# Design review: a nanobody against ribosomal protein uL10

Target, bacterial large ribosomal subunit protein uL10: MDRAQKEKVVEELGQIFESSGVVVVAHYAGITVAQMQDLRAQMREVGGSVRVAKNRLAKIALAGKPSEKMGDLLTGMTVMAYSEDPVAAAKVADAYAKKNDKFVILGGAMGDTILDPAGVKTVAAMPSREELIAQIVSCIGAPASNIAGAIGAPASNIAGILSTLEEREAA

Starting nanobody (VHH): QLQLVESGGGLVQAGGSLRLSCTASGSTDAMGWFRQGPGKEREFVASINTDDGYTYYVDSVKGRFTISRDNAKNTLYLQMNSLKSEDTAVYYCAALTELDEGMFAHWGKGTRVTVSS

Structure prediction before any mutation:
């Protein structure tokens, strides 16, 4: 890989680290191509992605960012699973690690908060934005026309509630 | 095209030792050993990163096997100690390059290790 290609990878990783609500780091040695493709497909279903990059380039991309200390997790054959949703990638990664012992979660980052493996499991247990919206819609789909007034609340109020909860937990 | 050539397999008594070698014809980002026992799927054994030398082992071989690499000779080694009958398998050298997106895509022909009880 020449210098121009390395600089492009560093820039791409930097954009990932800036835009992601959560990044999960795991060892994946021993996972087959088919298994990795399955993980990538499950991650895409929730709006997340999976990226394998040289650890040195990822550490360069992390320099000066809130999640910079996540670079300490980048040893060996590591893969990053990430999503803009602050919990979605963690949910998929945790579920996958339970099914495949070759996928070992090392930790992750949410902004400037560095997660250990237990922290990633805790984040994975939180409801995602889509799950919270689905729970609200399911309650609204239960009977009774008197719920129609509450349903009139704009979708932005629901999004505001989710953002507020995430901010309080990140603090 | 990256070529991997294994050697060092053979017959050994339980509790004995063997050292496997694998020479790569070109640059790698990581190398590793896989094995396939009779009637089983190929399974991961150990890996080593070219850049930082980080080693990783499957639990069943930790403390008994040591993976190492001689960068000058472009040669991967697997020192296997305290061998057990369940270690009987064809051992494959594997490698990945920067073009392989982090997945082992280059394989040797394998070297047979037989551990007699």
């Amino acid at each position: 890989m020449d210098r121009a290609q390395k600089e492009k990878v560093v820039e791409e990783l930097g954009q990932i680290f800036e835009s992601s609500g959560v990044v999960v780091v795991a060892h994946y040695a021993g996972i087959t191509v088919a298994q990795m493709q399955d993980l990538r497909a499950q991650m895409r279903e929730v709006g997340g992605s999976v990226r394998v990059a040289k650890n040195r380039l990822a550490k360069i991309a992390l320099a000066g960012k809130p999640s910079e200390k996540m670079g300490d997790l980048l040893t060996g054959m590591t893969v990053m699973a990430y999503s803009e949703d602050p919990v979605a990638a963690a949910k998929v990664a945790d579920a996958y690690a339970k099914k495949n012992d070759k996928f070992v979660i090392l930790g992750g980052a949410m902004g400037d908060t560095i997660l250990d493996p237990a922290g990633v499991k805790t984040v994975a247990a939180m409801p995602s934005r889509e799950e919270l919206i689905a729970q609200i819609v399911s309650c609204i789909g239960a009977p009774a026309s008197n719920i129609a007034g509450a349903i009139g609340a704009p979708a932005s109020n629901i999004a505001g509630i989710l953002s507020t909860l995430e901010e309080r937990e990140a603090a | 095209q990256l070529q991997l050539v294994e050697s060092g397999g053979g017959l050994v008594q339980a509790g004995g030792s063997l050292r496997l070698s694998c020479t790569a014809s070109g640059s790698t980002d990581a190398m590793g050993w896989f094995r396939q026992g009779p009637g089983k799927e190929r399974e991961f054994v150990a890996s080593i990163n070219t850049d930082d030398g980080y080693t990783y082992y499957v639990d069943s071989v930790k403390g008994r096997f040591t993976i190492s690499r001689d960068n000058a000779k472009n040669t991967l080694y697997l020192q296997m100690n305290s061998l057990k009958s369940e270690d009987t398998a064809v051992y494959y050298c594997a490698a990945l390059t920067e073009l392989d997106e982090g997945m082992f895509a280059h394989w040797g022909k394998g070297t047979r290790v037989t551990v007699s009880s």

The site is built from target loops around Tyr28 and Gly76, nearby helices and the N-terminus. Numbering is sequential along each chain and follows no antibody scheme.

In the starting complex, binder Phe44, Tyr54 and Tyr56 cover parts of the target loop from His27 to Gly30, while binder Asn49, Tyr54 and Phe104 meet the loop from Thr75 to Met77. Binder Asp29 forms a salt bridge with target Lys54. From CDR3, Glu98 and Gly102 hydrogen-bond to target Met1 and Tyr28 respectively, and Met103 rests on target Tyr28, Thr32, Val33 and Met36.

All structures and binding outcomes here are computed predictions, not measurements. Each mutant is made from, and compared with, the parent sequence, meaning the best binder up to that point.

## The CDR3 base and the contacts around target Gly76

The mutation p.Ala105Gly, at the base of CDR3, is predicted to be harmless but brings no gain. Neither residue keeps a steady contact with the target, so the methyl group appears dispensable. The parent sequence is unchanged.

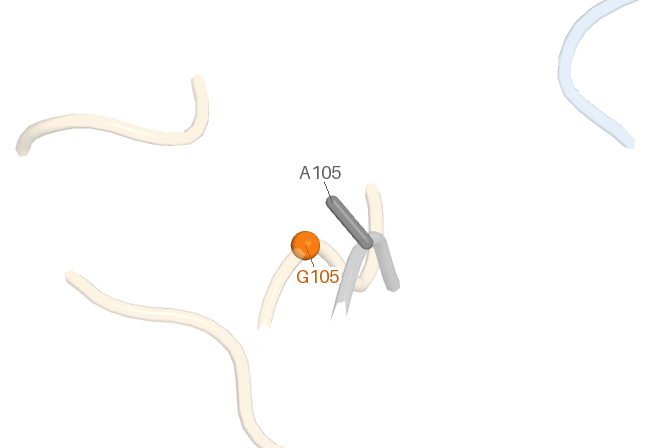
The p.Ala105Gly site, with the old side chain gray and the new one orange; target residues, blue in close-ups, are too distant to appear here. Here and below, any dashes link polar atoms that lie close in one sampled model; some don't hold up in repeat predictions, and the text doesn't count them.

In CDR2, p.Asn49Asp scores far below the parent sequence. Asn49 lies against target Gly76 and hydrogen-bonds to its backbone, whereas the mutant has no reliable bound pose. Aspartate is similar in size but charged and unable to donate a hydrogen bond, which may suit this backbone poorly.

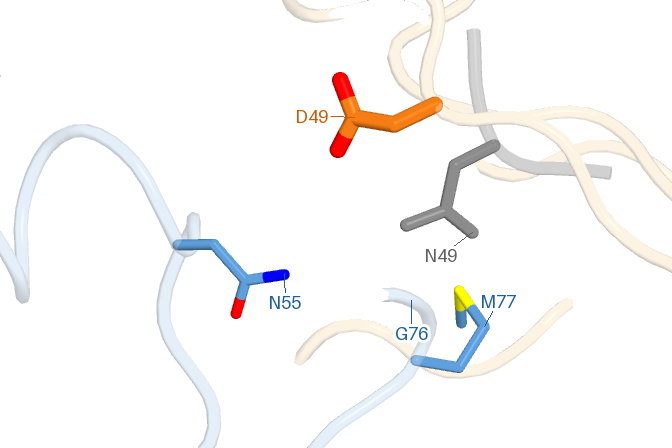
Binder p.Asn49Asp beside target Asn55, Gly76 and Met77.

With p.Tyr54Asn, also in CDR2, the nanobody is expected to be a weaker binder. The tyrosine covers target His27, Thr75 and Gly76, a span that a small amide probably cannot match, though the mutant's placement is uncertain.

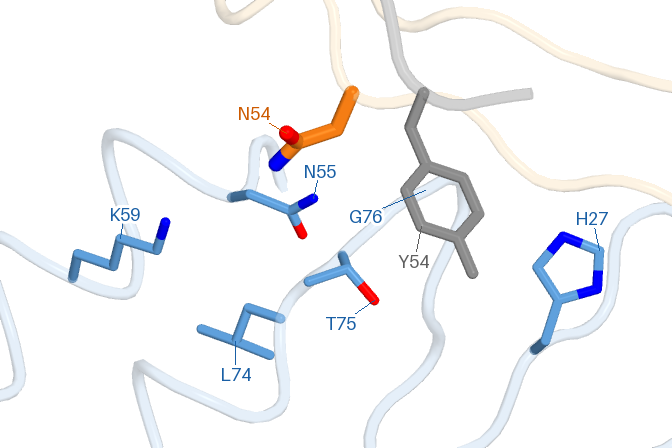
Binder p.Tyr54Asn with nearby target residues, including His27, Thr75 and Gly76.

The combination p.Asp52Pro/p.Glu101Ser/p.Gly102Leu/p.Phe104Tyr is predicted to destabilize the complex severely. Binder Asp52 and Glu101 only graze the target, but the Gly102 backbone bonds to target Tyr28 and Phe104 sits against target Met77. No dependable pose emerges, and the loss cannot be assigned to one mutation.

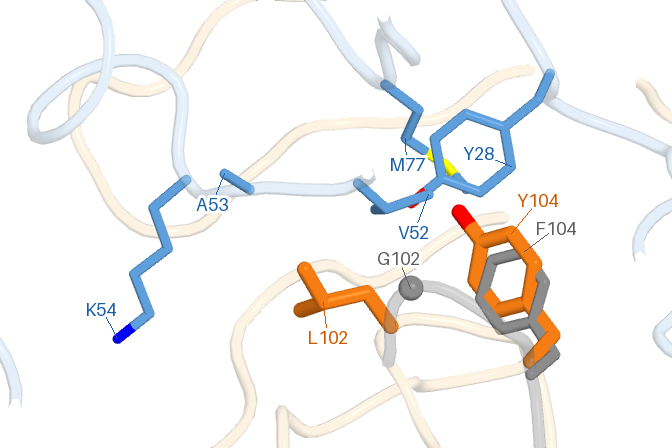
Binder p.Gly102Leu/p.Phe104Tyr near target Tyr28, Val52, Lys54 and Met77.

The mutant p.Ser47Gly/p.Asp51Leu/p.Gly102Arg/p.Phe104Tyr greatly underperforms in silico, and its contacts cannot be read with confidence. In the parent sequence, Ser47 brushes target Ala29 and Met77, and Asp51 has no lasting partner. Both combinations put bulk at binder position 102 and a hydroxyl at 104, making these plausible but unproven causes.

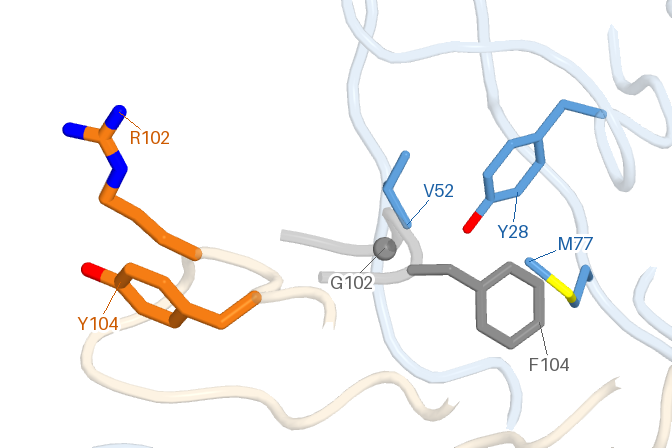
Binder p.Gly102Arg/p.Phe104Tyr superimposed on the earlier pose, with target Tyr28, Val52 and Met77.

## CDR1, CDR2 and the surface from target Lys54 to Met77

The CDR2 mutation p.Thr50Trp is predicted to be helpful. Neither side chain holds a target contact, so the effect is presumably indirect, perhaps through loop shape. Binder Asp51 gains a salt bridge to target Lys54, while binder Asn49 and Phe44 reach target Met77 and Lys102 respectively. In exchange, binder Gly102 loses its bond to target Tyr28, and Met103 leaves target Tyr28 and Thr32. This mutant becomes the parent sequence.

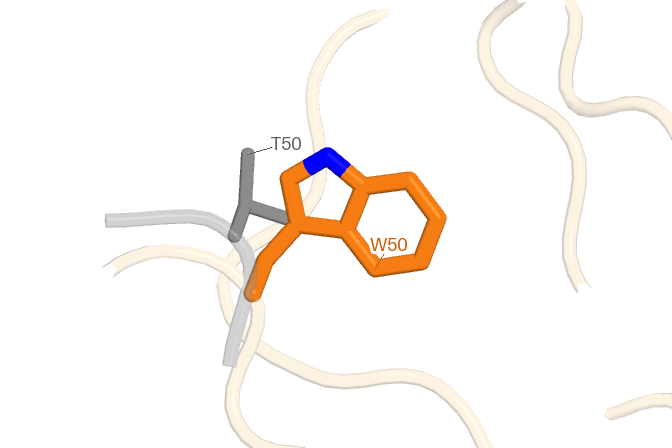
Binder p.Thr50Trp, with no target residue near enough to draw.

Next door, p.Asp51Trp is predicted to be very harmful. It replaces the carboxylate paired with target Lys54 by a large neutral ring, and no clear binding mode remains. Lost charge, added bulk or both could be responsible.

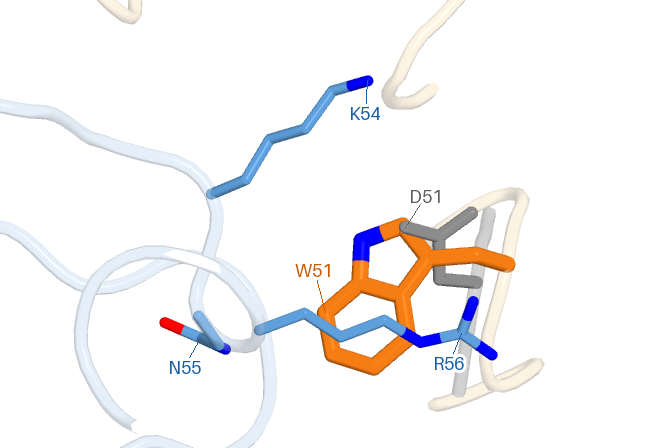
Binder p.Asp51Trp facing target Lys54, Asn55 and Arg56.

In CDR1, p.Ala30Leu is expected to give a much weaker binder. Alanine already touches target Met77, so there may be no room for leucine, although the mutant's pose is too uncertain to confirm a clash.

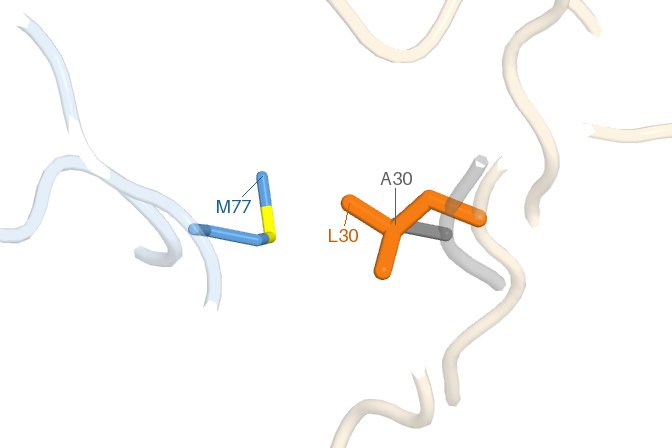
Binder p.Ala30Leu next to target Met77.

Back in CDR2, p.Asn49Tyr scores far above the parent sequence. Tyrosine keeps the packing on target Gly76 and Met77 and extends to Asn55, lying against it and hydrogen-bonding to its backbone. A ring tipped with a hydroxyl seems well suited to doing both jobs. Binder Asp51 also gains a salt bridge to target Arg56, Gly102 recovers its bond to target Tyr28, and Met103 returns to target Thr32. Some contacts lapse, including binder Tyr54 with target Thr75 and the Glu101 backbone with target Arg40. Tyr49 is carried forward alongside Trp50.

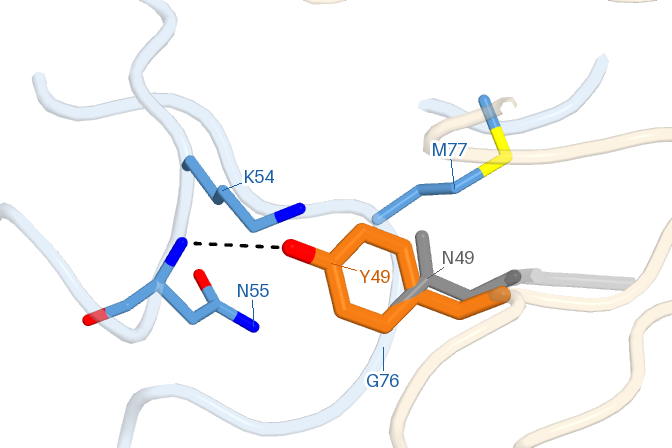
Binder p.Asn49Tyr among target Lys54, Asn55, Gly76 and Met77.

## Binder position 49 and CDR3 at the target's N-terminus

The mutant p.Tyr49Asn/p.Leu96Glu/p.Glu98Asp/p.Met103Phe underperforms by a wide margin in silico. Binder Asn49 gives up target Asn55, and the salt bridge from Asp51 to target Arg56 disappears. In CDR3, Asp98 loses target Lys54 and scarcely reaches Met1, while Phe103 keeps only target Val33. Binder Glu96 bonds to target Tyr28, but Gly102 no longer does. The reversion at 49 probably contributes, though its share is unknown.

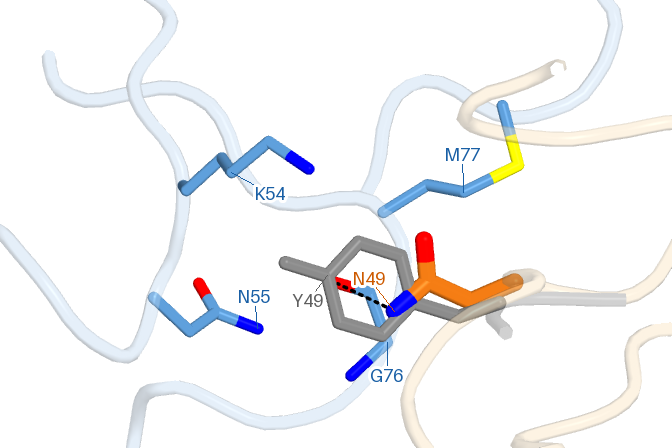
Binder p.Tyr49Asn with target Lys54, Asn55, Gly76 and Met77.

Together, p.Tyr49Asp/p.Asp51Ser/p.Tyr54Arg/p.Glu98Asp are predicted to destabilize the complex greatly. They remove both rings on target Gly76 and the acid paired with target Lys54 and Arg56, and shorten the side chain on target Met1. The mutant cannot be placed reliably, and these effects cannot be separated.

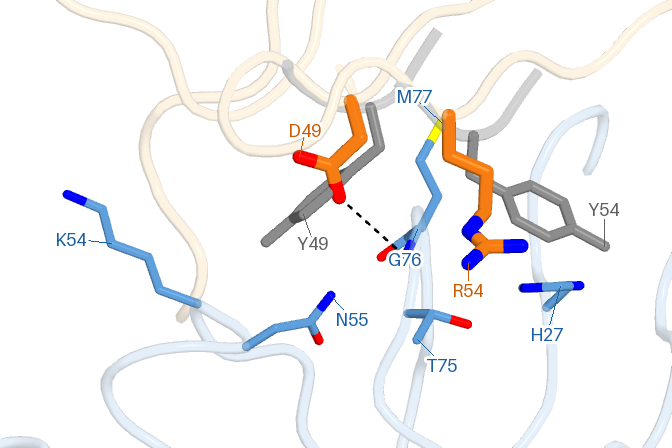
Binder p.Tyr49Asp/p.Tyr54Arg near target His27, Asn55, Gly76 and Met77.

For p.Tyr49Asp/p.Glu98Asp/p.Leu99Asp/p.Met103Phe, the expectation is a much weaker binder. Binder Asp49 retains only target Gly76, Asp98 bonds to the target Met1 backbone but leaves Lys54, and Asp99 loses leucine's faint touch on Met1. Binder Phe103 covers target Thr32, Val33 and Met36 as methionine does, so the contacts point tentatively to the new aspartates.

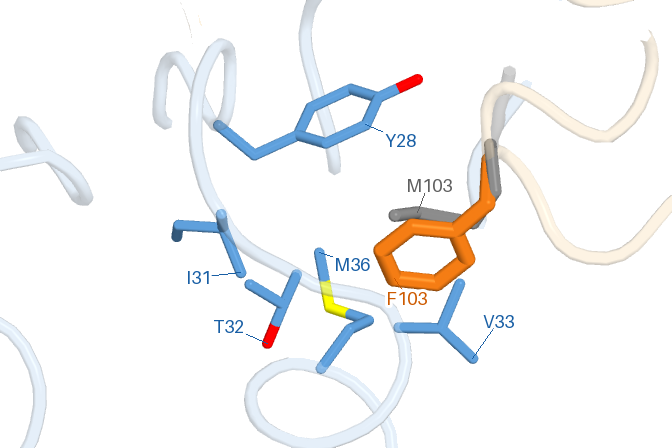
Binder p.Met103Phe against target Tyr28, Ile31, Thr32, Val33 and Met36.

On its own, p.Glu98Asp scores far below the parent sequence. Glutamate lies against target Met1 and Lys54, while the mutant lacks a trustworthy pose. Since the charge is unchanged, reach is the likely issue. This mutation could account for much of the loss in the preceding combinations that contain it.

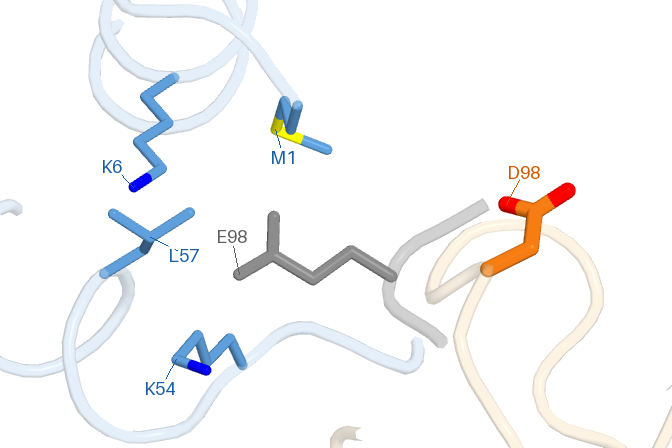
Binder p.Glu98Asp overlaid on the earlier pose, with target Met1, Lys6, Lys54 and Leu57.

The mutation p.Tyr49Gly is predicted to be highly harmful. Glycine has no side chain to span target Asn55, Gly76 and Met77, which probably explains why no well-defined complex emerges.

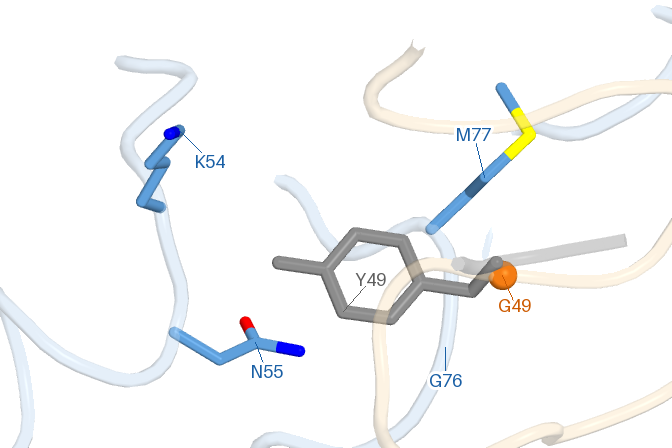
Binder p.Tyr49Gly beside target Lys54, Asn55, Gly76 and Met77.

The mutant p.Tyr49Trp/p.Asp51Ile/p.Glu98Asp/p.Phe104Leu underperforms heavily in silico and has no settled pose. It removes the tyrosine bonded to target Asn55 and the acid bridging target Lys54 and Arg56, and takes the Phe104 ring off target Met77. Because p.Glu98Asp is also present, it says little about tryptophan at 49. The parent sequence still carries only p.Asn49Tyr/p.Thr50Trp.

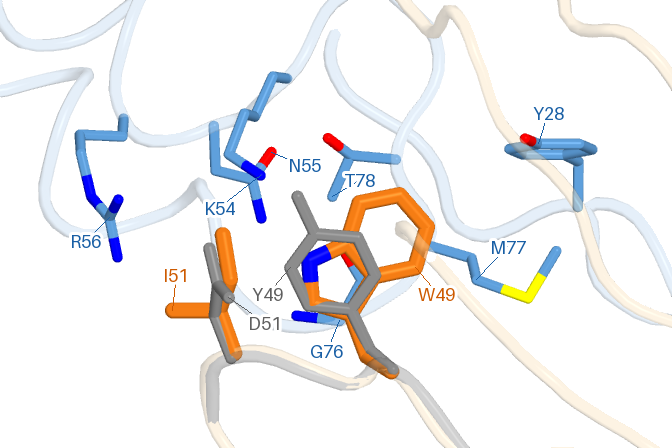
Binder p.Tyr49Trp/p.Asp51Ile laid over the earlier pose, near target Lys54, Asn55, Arg56 and Met77.

## Loop contacts at target Arg40, Tyr28 and Gly76

The CDR3 mutant p.Leu96Ile/p.Leu99Glu/p.Glu101Asp/p.Ala105Gly outperforms the parent sequence in silico. Where binder Glu101 only skims target Arg40 and Val52, Asp101 forms a salt bridge with Arg40. Binder Ile96 stays in light contact with target Tyr28 and Met77, and Glu99 and Gly105 have no steady partners. Elsewhere, binder Met103 regains target Tyr28, and target Lys54 gains packing from binder Asp29 but loses its bridge to Asp51. The Arg40 pairing is a plausible cause, but no mutant isolates it. All four mutations enter the parent sequence.

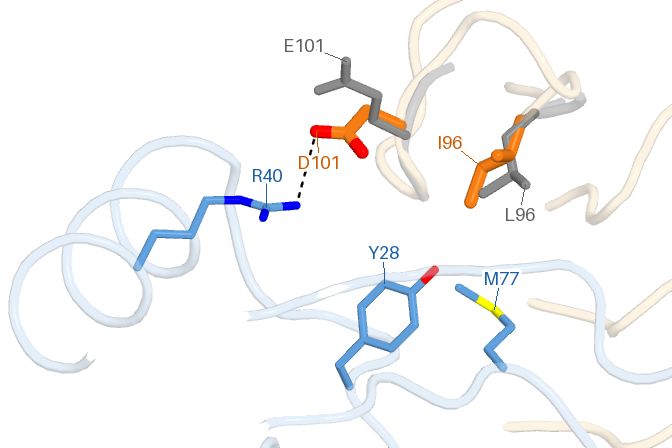
Binder p.Leu96Ile/p.Glu101Asp with target Tyr28, Arg40 and Met77.

Early in CDR3, p.Ile96Pro is predicted to destabilize the complex. The residue itself loses only a glancing contact with target Tyr28, but binder Tyr56 loses its hydrogen bond to target His27 and its packing on His27 and Ala29. New packing elsewhere, on target Ile31, Arg40 and Thr75, does not compensate. Proline's constrained backbone may shift how the nanobody sits.

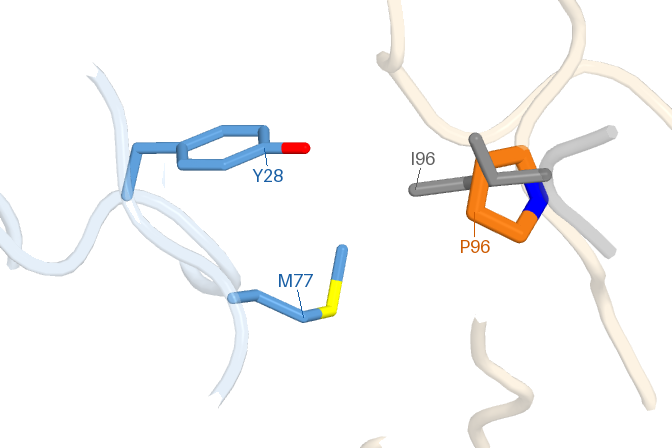
Binder p.Ile96Pro near target Tyr28 and Met77.

In CDR2, p.Asp52Ser scores far below the parent sequence. Asp52 now hydrogen-bonds to the backbone of target Gly76, and the shorter, neutral serine may fail to keep that bond or the loop's shape. The mutant's pose is too doubtful to tell.

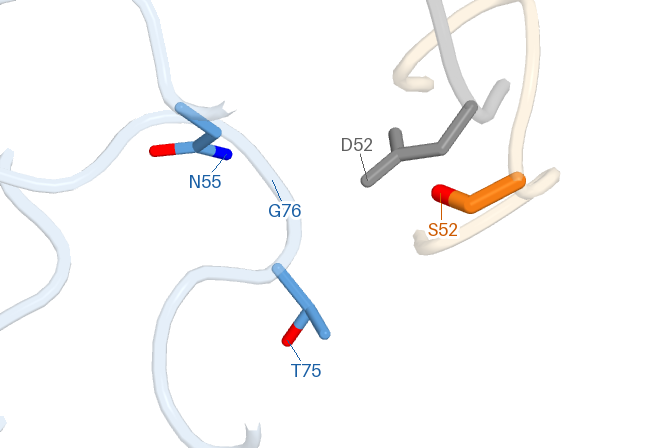
Binder p.Asp52Ser beside target Asn55, Thr75 and Gly76.

## The whole interface

The best design carries p.Asn49Tyr/p.Thr50Trp/p.Leu96Ile/p.Leu99Glu/p.Glu101Asp/p.Ala105Gly. Its interface is modelled with confidence, and it is expected to be a much stronger binder than the starting nanobody.

Final sequence: QLQLVESGGGLVQAGGSLRLSCTASGSTDAMGWFRQGPGKEREFVASIYWDDGYTYYVDSVKGRFTISRDNAKNTLYLQMNSLKSEDTAVYYCAAITEEDDGMFGHWGKGTRVTVSS

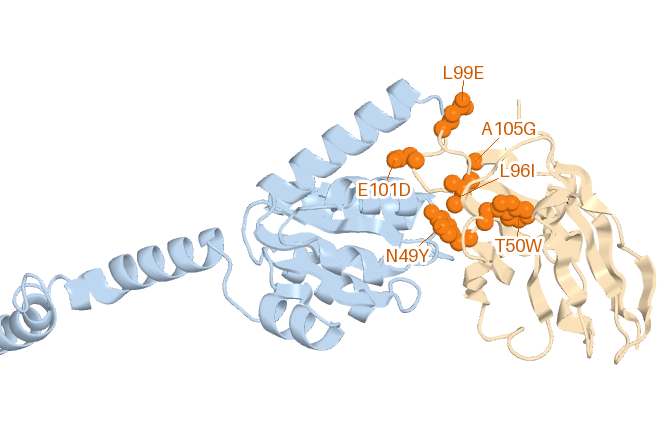
The final complex, with the target pale blue, the binder pale orange and the side chains that differ from the start as orange spheres.

The predictions favor aromatic cover of the target's loops: binder Tyr49 across target Asn55, Gly76 and Met77, with Phe44, Tyr54 and Tyr56 along target His27 to Gly30. They also favor tryptophan at binder position 50, apparently acting indirectly, and a small residue at 30 against target Met77. Binder Gly102, Met103 and Phe104 hold target Tyr28 and the largely hydrophobic surface nearby and look worth keeping, although they are changed only in combinations.

Around this core, the predictions favor precisely placed acids: binder Asp29 and the longer Glu98 at target Lys54, Asp51 at target Arg56, Asp52 at the target Gly76 backbone and, less certainly, Asp101 at target Arg40. In the binder, they disfavor aspartate or glycine at 49, leucine at 30, tryptophan at 51, serine at 52, asparagine at 54, proline at 96 and a shortened acid at 98.